The target was an antibiotic biosynthesis monooxygenase from Xanthomonadales, possibly one domain of a longer protein. The binder was a nanobody, a single antibody domain that reaches its target mainly through three loops, CDR1, CDR2 and CDR3. No laboratory binding data enter this account: the structures and the effects of the mutations alike are predictions. Residues are numbered sequentially along each chain as shown, not by an antibody scheme.

Target sequence: MSAGDAGIGLVVLYRWRLRPGAEDAFVQAWREITETLLRHGSFGSRLHRGDDGLWYGYAQWPDAATRAAATAAGAVDPALFARMSACIEASFPEIALAPVADLLRLPHNPTPG

Starting nanobody: QVQLQESGGGLVAAGGSLRLSCAASGNTFRINADGWYRQAPGKERELVASIFFMGFGFYADSVKGRFTISRDNAKNTVYLAMASLKPEDTAVYYCAASTTPRGTGGFLQEEDYKYWGQGTQVTVSS

Folding the sequences together gives this model.
């Protein structure tokens, strides 16, 4: 079925260079931010360590309006934002992506026998 | 060289709404934070709202719940949606942009915003 049946209308890709030693703190802040955003219409996120030394965040939303309402409304506590920001050495422009085809397969537990 | 241009100001009755726009042009690649400031006659310029990476917005207490900052990266434009306007919101509104990666506690100070618009007047009649 089409990507529209899943309701994902927007993906955002983030890129950061983290301060050395701040990786665990960043992962925790990212988790807390995603948990908050899930309560405000987010479809969740994935966080990745790139082999180029950068960190990559992938976030899914129903649409840009929902994302804007969640992120600009102050739902993320200033202290949590400051914790995440403290981990970042450099932040690169985010890239908004329009889903064209959704061909992902989630891992499943192989059934014995 | 980044240039910022505000639009959308004007006269509005108390309780009304306005939407300010701030269009950025030039070398905008390194902008990592935007802010809206305002200055009423005889007062210091004050931060109204700011928007950071991931689109996180933060607000002065006096405007929380009434104002919303947002950003359209494709258009290089930042918006301030103002609702439930009060006479005390009357001011010249300025947009500002920073390439500084972080400030005190993750937030920026006024001096960290290197690029400023010319300002747009908002007047709220009682």
């Amino acid at each position: 079925m089409s990507a529209g049946d899943a309701g994902i209308g927007l993906v955002v890709l983030y890129r950061w260079r983290l301060r050395p030693g701040a990786e665990d703190a960043f992962v925790q802040a990212w988790r807390e931010i995603t948990e908050t955003l899930l309560r405000h219409g987010s479809f969740g996120s994935r966080l990745h360590r790139g082999d180029d030394g950068l960190w990559y965040g992938y976030a899914q939303w129903p649409d840009a309006a929902t994302r804007a309402a969640a992120t600009a409304a102050g739902a993320v506590d200033p202290a949590l934002f400051a914790r995440m920001s403290a981990c970042i050495e450099a932040s690169f422009p985010e890239i908004a992506l329009a889903p064209v085809a959704d061909l992902l397969r989630l891992p499943h537990n192989p059934t014995p026998g | 060289q980044v240039q910022l241009q505000e639009s959308g100001g004007g006269l509005v009755a108390a309780g009304g709404s306005l939407r300010l726009s701030c269009a950025a042009s030039g070398n905008t690649f390194r902008i990592n934070a935007d802010g809206w400031y305002r200055q009423a006659p005889g007062k210091e310029r004050e931060l109204v709202a700011s928007i950071f990476f991931m689109g996180f917005g933060f607000y002065a207490d006096s405007v929380k719940g009434r104002f919303t900052i947002s950003r359209d990266n494709a258009k290089n434009t930042v918006y301030l949606a103002m609702a439930s306007l009060k006479p005390e919101d009357t001011a010249v509104y300025y947009c500002a942009a920073s390439t500084t990666p972080r400030g005190t506690g993750g937030f920026l100070q006024e001096e960290d915003y290197k690029y400023w618009g010319q300002g747009t007047q908002v007047t709220v009649s009682s």

The site on the target was mostly greasy, with a few charges around it. Helices supplied Ile33, Arg67, Thr71, Ala72, Pro78, Phe81, Ala82, Met84, Ser85 and Ala86. Strands added Tyr14, Trp16, Glu89 and Ser91, and loops added Arg19, Gly74, Val76, Ile88, Pro93 and Glu94.

In the starting design, CDR2 did most of the work. The binder's Phe52, Phe53, Phe56 and Phe58 all lay against the target's Phe81, and Met54 sat among Tyr14, Trp16 and Met84. The backbones of Met54, Gly55 and Gly57 hydrogen-bonded to the target, as did the side chain of Tyr59. CDR3 contributed less: Phe107 touched Pro78 and Phe81, while Arg102 sat near Arg19, a like charge.

Trial 1 combined F56I in CDR2 with P101V in CDR3. The pair is expected to help, by a plain margin, and it became the running best. Phe56 had spread over the target's Ile33, Leu37, Thr71, Val76 and Phe81; Ile56 kept only the last three. Pro101 had made little contact, near Glu89, whereas Val101 settled against Ile88. Phe53 also gained Trp16, and Phe107 let go of Phe81. A plausible reading is that a compact greasy side chain was enough at position 56, but the two mutations were not separated.

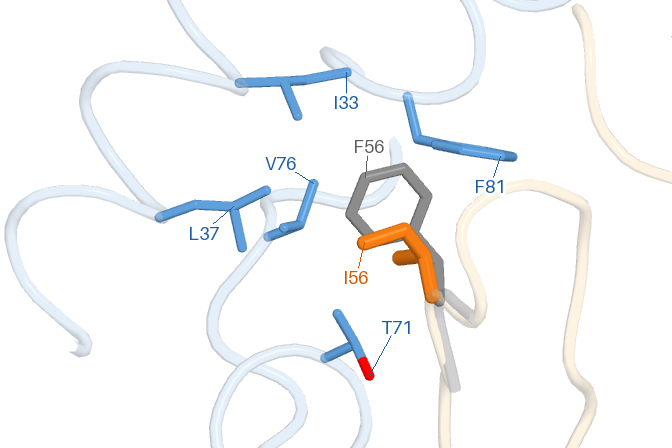
Close-up of F56I, with the old side chain in gray, the new one in orange and the target's Ile33, Leu37, Thr71, Val76 and Phe81 in blue. Dashes in these pictures mark polar contacts in a single prediction; the text follows the consensus of the predictions, so the two can differ.

Trial 2 brought in G55D + G57A in CDR2 and G103V in CDR3. Computed binding went up plainly against the running best, and all three were carried forward. Gly55 had offered only its backbone, hydrogen-bonded to the target's Thr71. Asp55 kept that bond and added a salt bridge to Arg67, although it also came close to Glu94, a like charge. Ala57 held the backbone pairing with Thr71 and touched Ala72. Val103, where glycine had made no steady contact, met Phe81 and Ala82 and formed a backbone hydrogen bond to Ser85. Met54 lost its backbone bond to Arg67. The new opposite charge facing Arg67 probably contributed, though its share cannot be told from that of the other two.

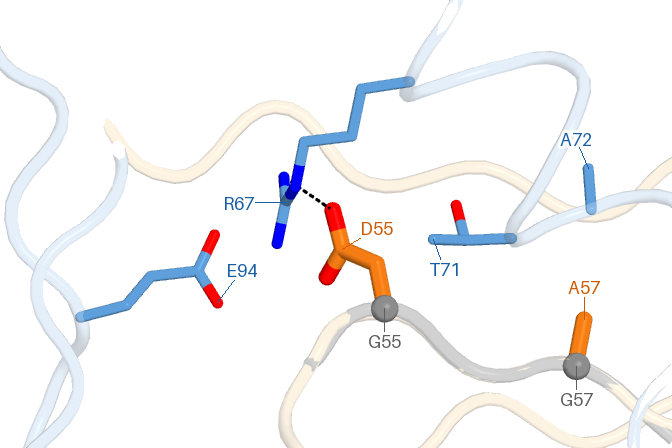
Close-up of G55D and G57A, with the target's Arg67, Thr71, Ala72 and Glu94.

Trial 3 joined F53M + F58I in CDR2 with V103W in CDR3. The set is less likely to bind than the running best, by the model, and it was dropped. Phe53 had been lying against Phe81, Met84, Ser85, Ile88 and Ser91; Met53 kept most of these and regained Trp16. Ile58 held Pro78 but lost Phe81. Trp103 left Phe81 and Ala82 for Ser85, Ile88 and Ser91, with new hydrogen bonds to Arg19 and Glu89 from its backbone. The whole pose shifted, and Ala57 lost its contacts with Thr71 and Ala72. One inference is that the bulk of tryptophan did not fit where valine had sat. The contacts gained elsewhere leave the result only partly explained.

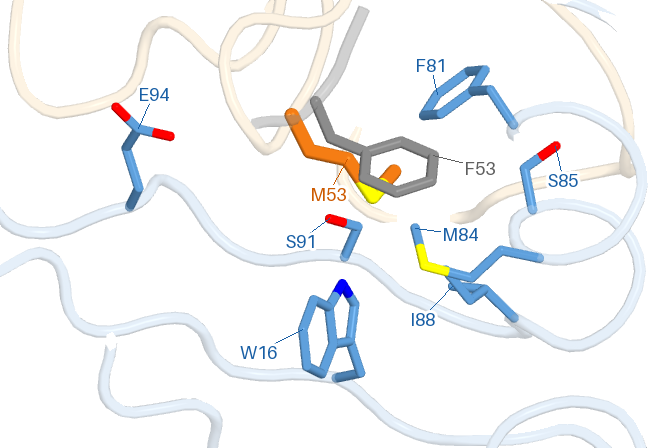
Close-up of F53M, with the target's Trp16, Phe81, Met84, Ser85, Ile88, Ser91 and Glu94.

Trial 4 paired F53T in CDR2 with R102I + G106L in CDR3. It is strongly disfavored by the calculation, and the running best stood. Thr53 hydrogen-bonded to the target's Trp16 and Ser91 but kept only Phe81 of the old greasy contacts. Ile102 exchanged Ala86 for Phe81, and with it went the like charge near Arg19. Leu106 sat on Pro78 and Ala79, where glycine had made only slight contact. Val103, though unchanged, came away from Phe81 and Ala82. Perhaps a small polar side chain at position 53 could not make up for the lost greasy surface, but three changes arrived together.

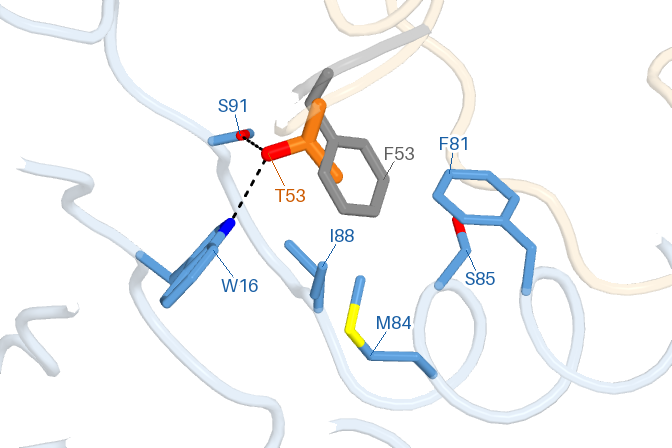
Close-up of F53T, with the target's Trp16, Phe81, Met84, Ser85, Ile88 and Ser91.

Trial 5 put F58V in CDR2 together with V101L in CDR3. The combination is expected to hurt, plainly though not drastically, and was set aside. Phe58 had bridged the target's Pro78 and Phe81; Val58 reached only Pro78. Leu101 did more than Val101 had, touching Ala90 and Ser91 as well as Ile88 and making a backbone hydrogen bond to Ser85. Val103 lost its own backbone bond to that same serine, however, and Ile56 lost Thr71. The smaller side chain at 58 may have left Phe81 less well covered.

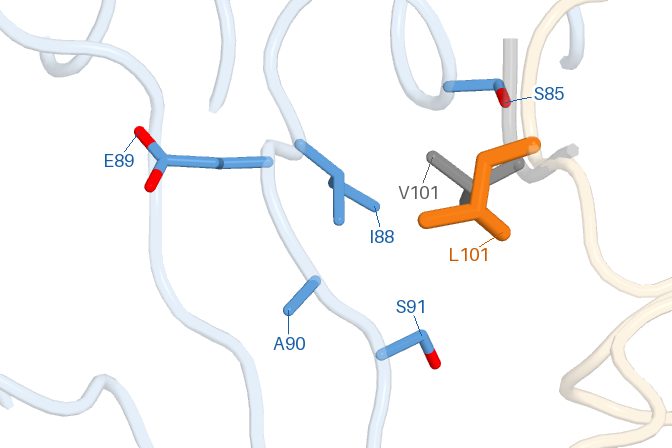
Close-up of V101L, with the target's Ser85, Ile88, Glu89, Ala90 and Ser91.

Trial 6 tested F53I + D55Y in CDR2 alongside G106R in CDR3. Computed binding went down sharply, and nothing was kept. In the running best, Phe53 covered a broad greasy patch, Asp55 held its salt bridge to Arg67, and Gly106 made only light contact with Pro78 and Ala82. The modelled complex for this variant was too uncertain to read, so no new contacts can be described. Replacing Asp55 with tyrosine did remove the negative charge facing Arg67, which may have mattered, but the blame cannot be divided among the three.

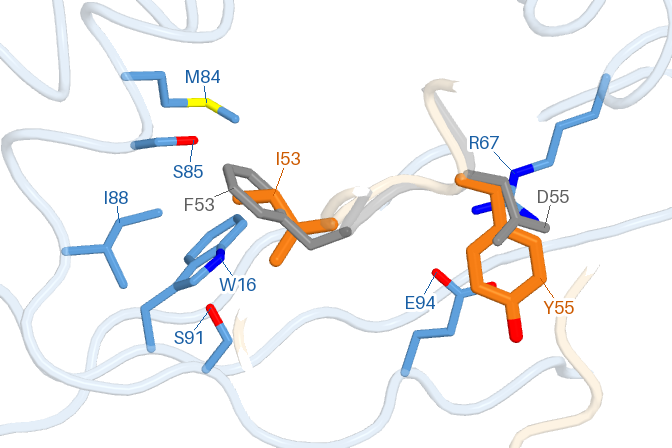
Close-up of F53I and D55Y, with the target's Trp16, Arg67, Met84, Ser85, Ile88, Ser91 and Glu94.

Trial 7 carried I56Y + F58I in CDR2 and V101L in CDR3. The trio is predicted to be badly damaging, so the running best was unchanged. Tyr56 held on to Phe81 but lost Thr71 and Val76, Ile58 had no steady partner, and Leu101 still touched Ile88. The pose moved. Asp55 and Ala57 lost their backbone hydrogen bonds to Thr71, while the backbone of Met54 picked up one to Glu94. The larger, more polar tyrosine may have suited the space around Thr71 and Val76 poorly.

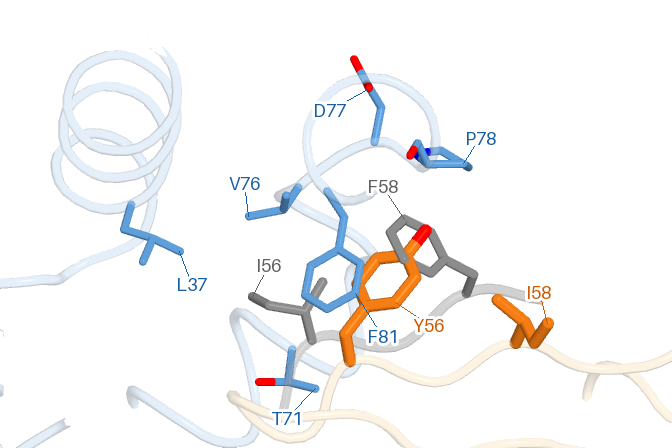
Close-up of I56Y and F58I, with the target's Leu37, Thr71, Val76, Asp77, Pro78 and Phe81.

Trial 8 placed F53R + I56W in CDR2 and G105W in CDR3. By the model this variant is far less likely to bind, and it was not carried on. Phe53 and Ile56 had both been buried against greasy parts of the target, Phe81 among them, while Gly105 made slight contact with Pro78 and Ala82. No trustworthy placement came out for the new side chains. A positive charge in place of Phe53 is a poor match for that greasy patch, which may be part of the reason.

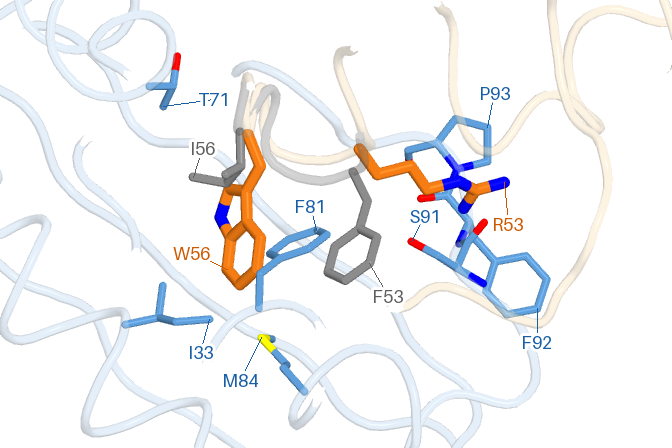
Close-up of I56W and F53R, the variant laid onto the earlier design's pose, with the target's Ile33, Thr71, Phe81, Met84, Ser91, Phe92 and Pro93.

Trial 9 grouped F29Y in CDR1 with D55V + I56S in CDR2. The calculation disfavored it by a wide margin, and the earlier design remained in place. Phe29 had little to lose, having only a light touch on Pro93. Asp55 and Ile56 had more: the salt bridge to Arg67 in one case, contact with Thr71, Val76 and Phe81 in the other. The variant could not be placed reliably, so the new contacts are unknown. Valine cannot pair with a positive charge, and serine offers little greasy surface; either loss could have contributed.

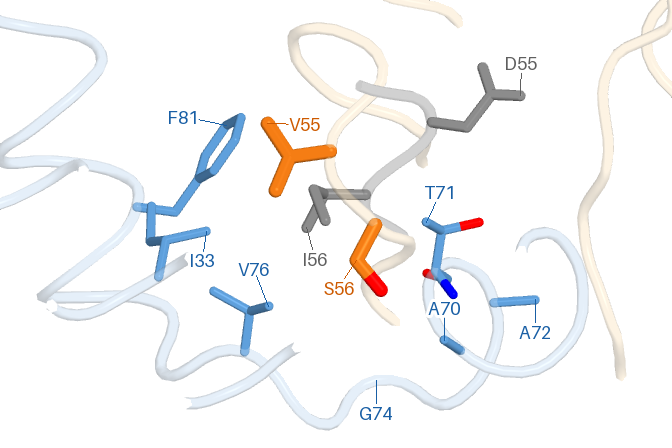
Close-up of D55V and I56S, the variant laid onto the earlier design's pose, with the target's Ile33, Ala70, Thr71, Ala72, Gly74, Val76 and Phe81.

Trial 10 set D55H in CDR2 beside V101Y + G105V in CDR3. It is expected to hurt badly, and all three were discarded. Before the change, Asp55 paired with Arg67, Val101 rested on Ile88, and Gly105 was only just in reach of Pro78 and Ala82. The model settled on no dependable arrangement for the variant. Histidine does not carry aspartate's negative charge, so the attraction to Arg67 was probably lost, but that remains one suspect among three.

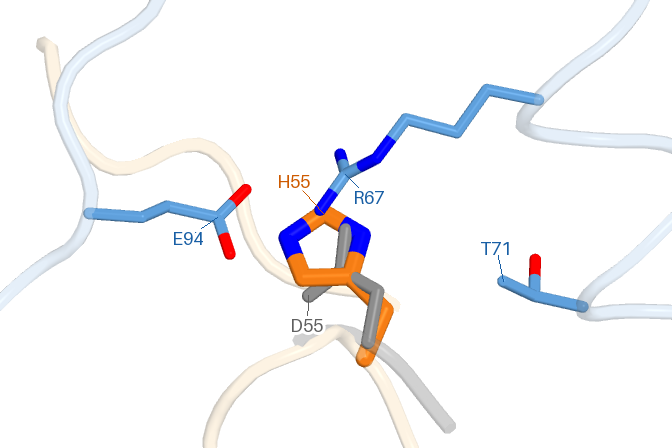
Close-up of D55H, with the target's Arg67, Thr71 and Glu94.

Trial 11 returned to F53M in CDR2, this time with V103I in CDR3. The pair is predicted to be damaging, to a plain degree, and the running best was retained. Ile103 reproduced everything Val103 had done: Phe81, Ala82 and the backbone hydrogen bond to Ser85. Met53 kept Phe81 and Ile88 but lost Met84, Ser85 and Ser91. Asn73, in the framework, gained a hydrogen bond to Glu94. The contacts point towards position 53, where a flexible methionine may be a weaker substitute for a flat aromatic ring.

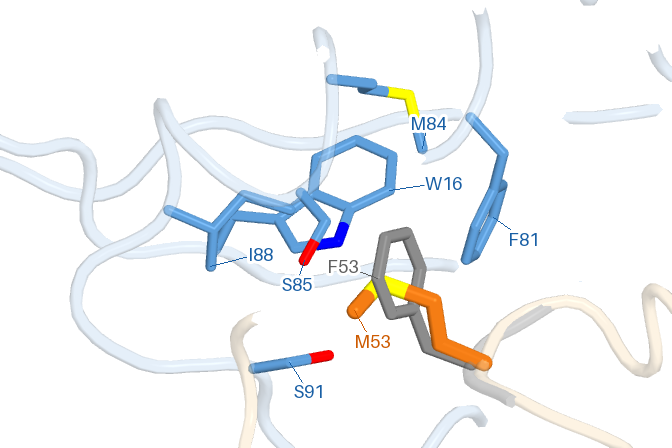
Close-up of F53M, with the target's Trp16, Phe81, Met84, Ser85, Ile88 and Ser91.

Trial 12 changed two neighbors in CDR3, R102W + V103T. Computed binding went down by a plain amount, and neither was adopted. Arg102 had touched Ala86 while sitting near the like-charged Arg19; Trp102 lay against Ala82, Ser85 and Ala86, nominally more contact. Thr103, by contrast, lost Phe81, Ala82 and the backbone bond to Ser85. Val101 also came off Ile88. Threonine is close to valine in size but more polar, which may be why it did not stay beside Phe81 and Ala82.

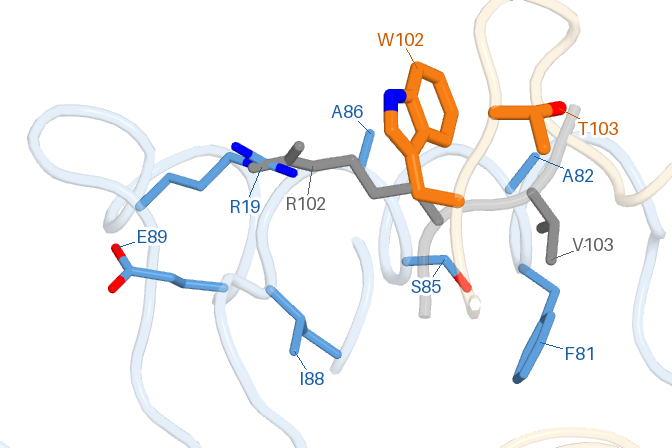
Close-up of R102W and V103T, with the target's Arg19, Phe81, Ala82, Ser85, Ala86, Ile88 and Glu89.

Trial 13 spread its mutations over all three loops: F29W in CDR1, F52D in CDR2 and R102N in CDR3. The set is strongly disfavored by the calculation, and the running best held. Phe29 had only grazed Pro93, Phe52 had pressed on Phe81, and Arg102 had touched Ala86. The variant's pose was not reliable enough to show what replaced them. A charged aspartate where Phe52 had met another phenylalanine is a likely contributor, though not an isolated one.

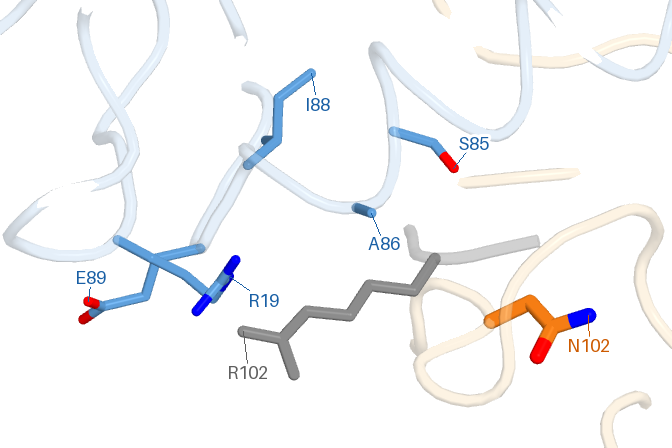
Close-up of R102N, the variant laid onto the earlier design's pose, with the target's Arg19, Ser85, Ala86, Ile88 and Glu89.

Trial 14 put M54V in CDR2 with T104I + G105N in CDR3. It is much less likely to bind, by the model, and was abandoned. Met54 had been nestled among the target's Tyr14, Trp16 and Met84, whereas Thr104 and Gly105 sat at the margin near Ala82 and Pro78. No contacts could be read with confidence afterwards. Valine is shorter than methionine and may not have filled the same space, but the CDR3 changes could equally be at fault.

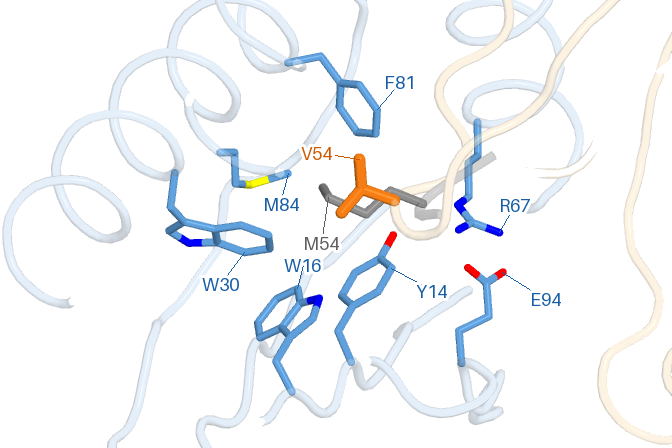
Close-up of M54V, with the target's Tyr14, Trp16, Trp30, Arg67, Phe81, Met84 and Glu94.

Trial 15 matched N32S in CDR1 with F58M in CDR2. The two together are expected to hurt, by a plain margin, and were not kept. Ser32 did well by its contacts, with its side chain hydrogen-bonding to the backbone of Ser91, which Asn32 had only brushed. Met58 found no steady partner in place of Pro78 and Phe81. The pose shifted, and Met54 gave up Trp16 and Met84 for Ile33 and a backbone hydrogen bond to Glu94. Losing the aromatic ring at 58 is the likelier cause, as an inference.

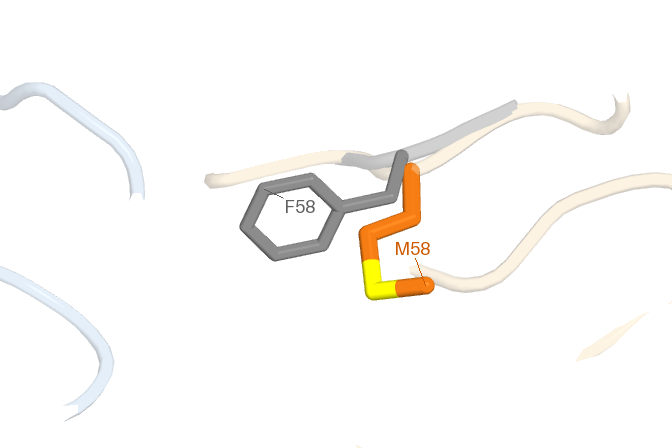
Close-up of F58M, the old binder laid onto the new pose, with no target residue close enough to be drawn.

Trial 16 took F29D in CDR1, D55S in CDR2 and T104R in CDR3. Computed binding fell steeply, and the running best carried on. Phe29 and Thr104 had been peripheral, close to Pro93 and Ala82. Asp55 was the one with a salt bridge, to Arg67. Nothing could be read from the variant's uncertain pose. Serine is polar but uncharged, so it could not have kept that salt bridge, and this may account for part of the drop.

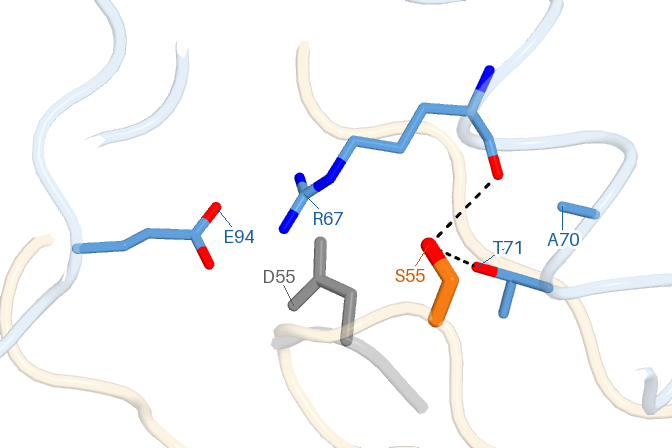
Close-up of D55S, with the target's Arg67, Ala70, Thr71 and Glu94.

Trial 17 used F29D in CDR1 with T100R + G106R in CDR3. The trio is favored by the calculation, plainly so, and became the running best. Asp29 stayed as marginal beside Pro93 as Phe29 had been, and position 100 made no steady contact before or after. Arg106 lay against Pro78, where glycine had hardly reached. Nearby, Val101 gained Ser91, and Arg102 gained Ser85 and a side-chain hydrogen bond to the backbone of Ile88; Phe53 lost Ser91. The long side chain of Arg106 probably helped by covering Pro78, but the contacts do not show what the other two contributed. F29D and G106R had each appeared earlier in a losing set, a reminder that a poor result does not condemn every member.

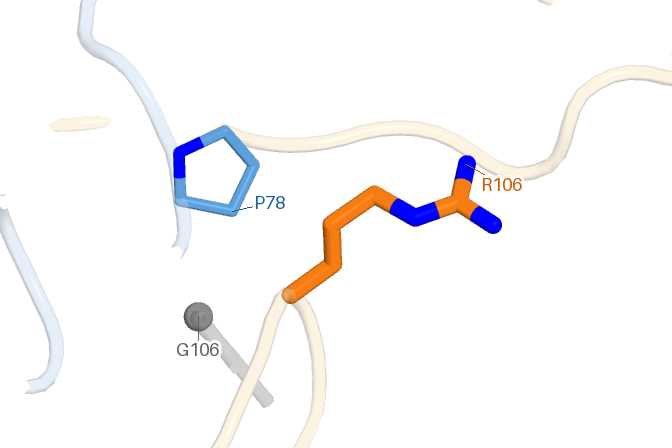
Close-up of G106R, with the target's Pro78.

Trial 18 altered D55Q + Y59V in CDR2 and R102W in CDR3. The combination is predicted to be severely damaging, and the running best was left as it was. All three positions had been busy: Asp55 in its salt bridge with Arg67, Tyr59 with a side-chain hydrogen bond to the backbone of Ala72, and Arg102 with its new bond to the backbone of Ile88. The variant's pose was too doubtful to interpret. Glutamine has no charge and valine cannot make a side-chain hydrogen bond, so at least two polar links were probably lost.

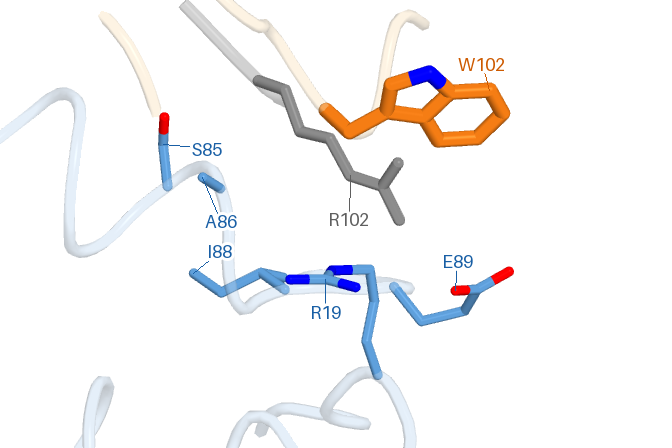
Close-up of R102W, the variant laid onto the earlier design's pose, with the target's Arg19, Ser85, Ala86, Ile88 and Glu89.

Trial 19 assembled F52H in CDR2 and R102V + T104R in CDR3. It is disfavored by the calculation, to a plain extent, and was not taken up. His52 still touched Phe81, and Arg104 found no steady contact. Val102 kept Ser85 but lost Arg19, Ala86 and the hydrogen bond to Ile88. Val103 lost Ala82 and its backbone bond to Ser85, and Ile56 lost Thr71. Valine's inability to replace arginine's side-chain hydrogen bond is one probable reason.

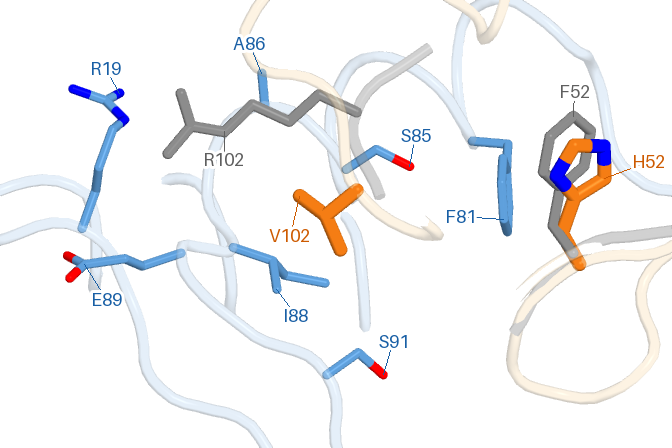
Close-up of R102V and F52H, with the target's Arg19, Phe81, Ser85, Ala86, Ile88, Glu89 and Ser91.

That was the last trial, and the design from trial 17 remained the overall best. It is predicted to bind far better than the starting nanobody, and its modelled interface is a confident one.

Final nanobody: QVQLQESGGGLVAAGGSLRLSCAASGNTDRINADGWYRQAPGKERELVASIFFMDIAFYADSVKGRFTISRDNAKNTVYLAMASLKPEDTAVYYCAASTRVRVTGRFLQEEDYKYWGQGTQVTVSS

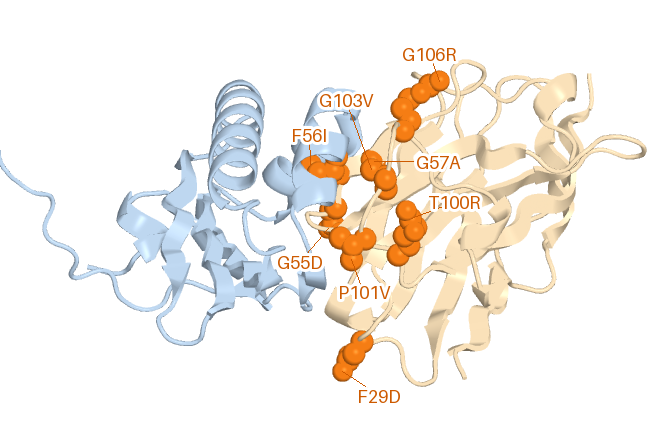
The whole final complex, with the target in pale blue, the binder in pale orange and the side chains that differ from the start as orange spheres.

What this target wants, so far as the predictions go, is a greasy CDR2 with one well-placed negative charge, supported by CDR3. No mutation was tried alone, so each lesson keeps some doubt. At 53 and 58 the predictions favor phenylalanine, set against Phe81 and its neighbors; every replacement, greasy or polar, came in a losing set. Phe52 and Met54 look worth keeping on thinner evidence. Position 56 favors a compact greasy side chain such as isoleucine over tyrosine, tryptophan or serine. Position 55 favors aspartate, facing Arg67: tyrosine, valine, histidine, serine and glutamine all came in sets that fell far behind. Tyr59 is best left able to hydrogen-bond, though it was changed only once.

In CDR3, valine is favored at 101 and 103, small and greasy beside Ile88 and Phe81. Arginine is favored at 102 despite the nearby Arg19, and at 106, where it covers Pro78. What to avoid is polar or positively charged residues at 53, loss of the negative charge at 55, and bulk at 56 or 103. Changes at 104 and 105 appeared only in losing sets, always in company, so caution there is sensible but unproven.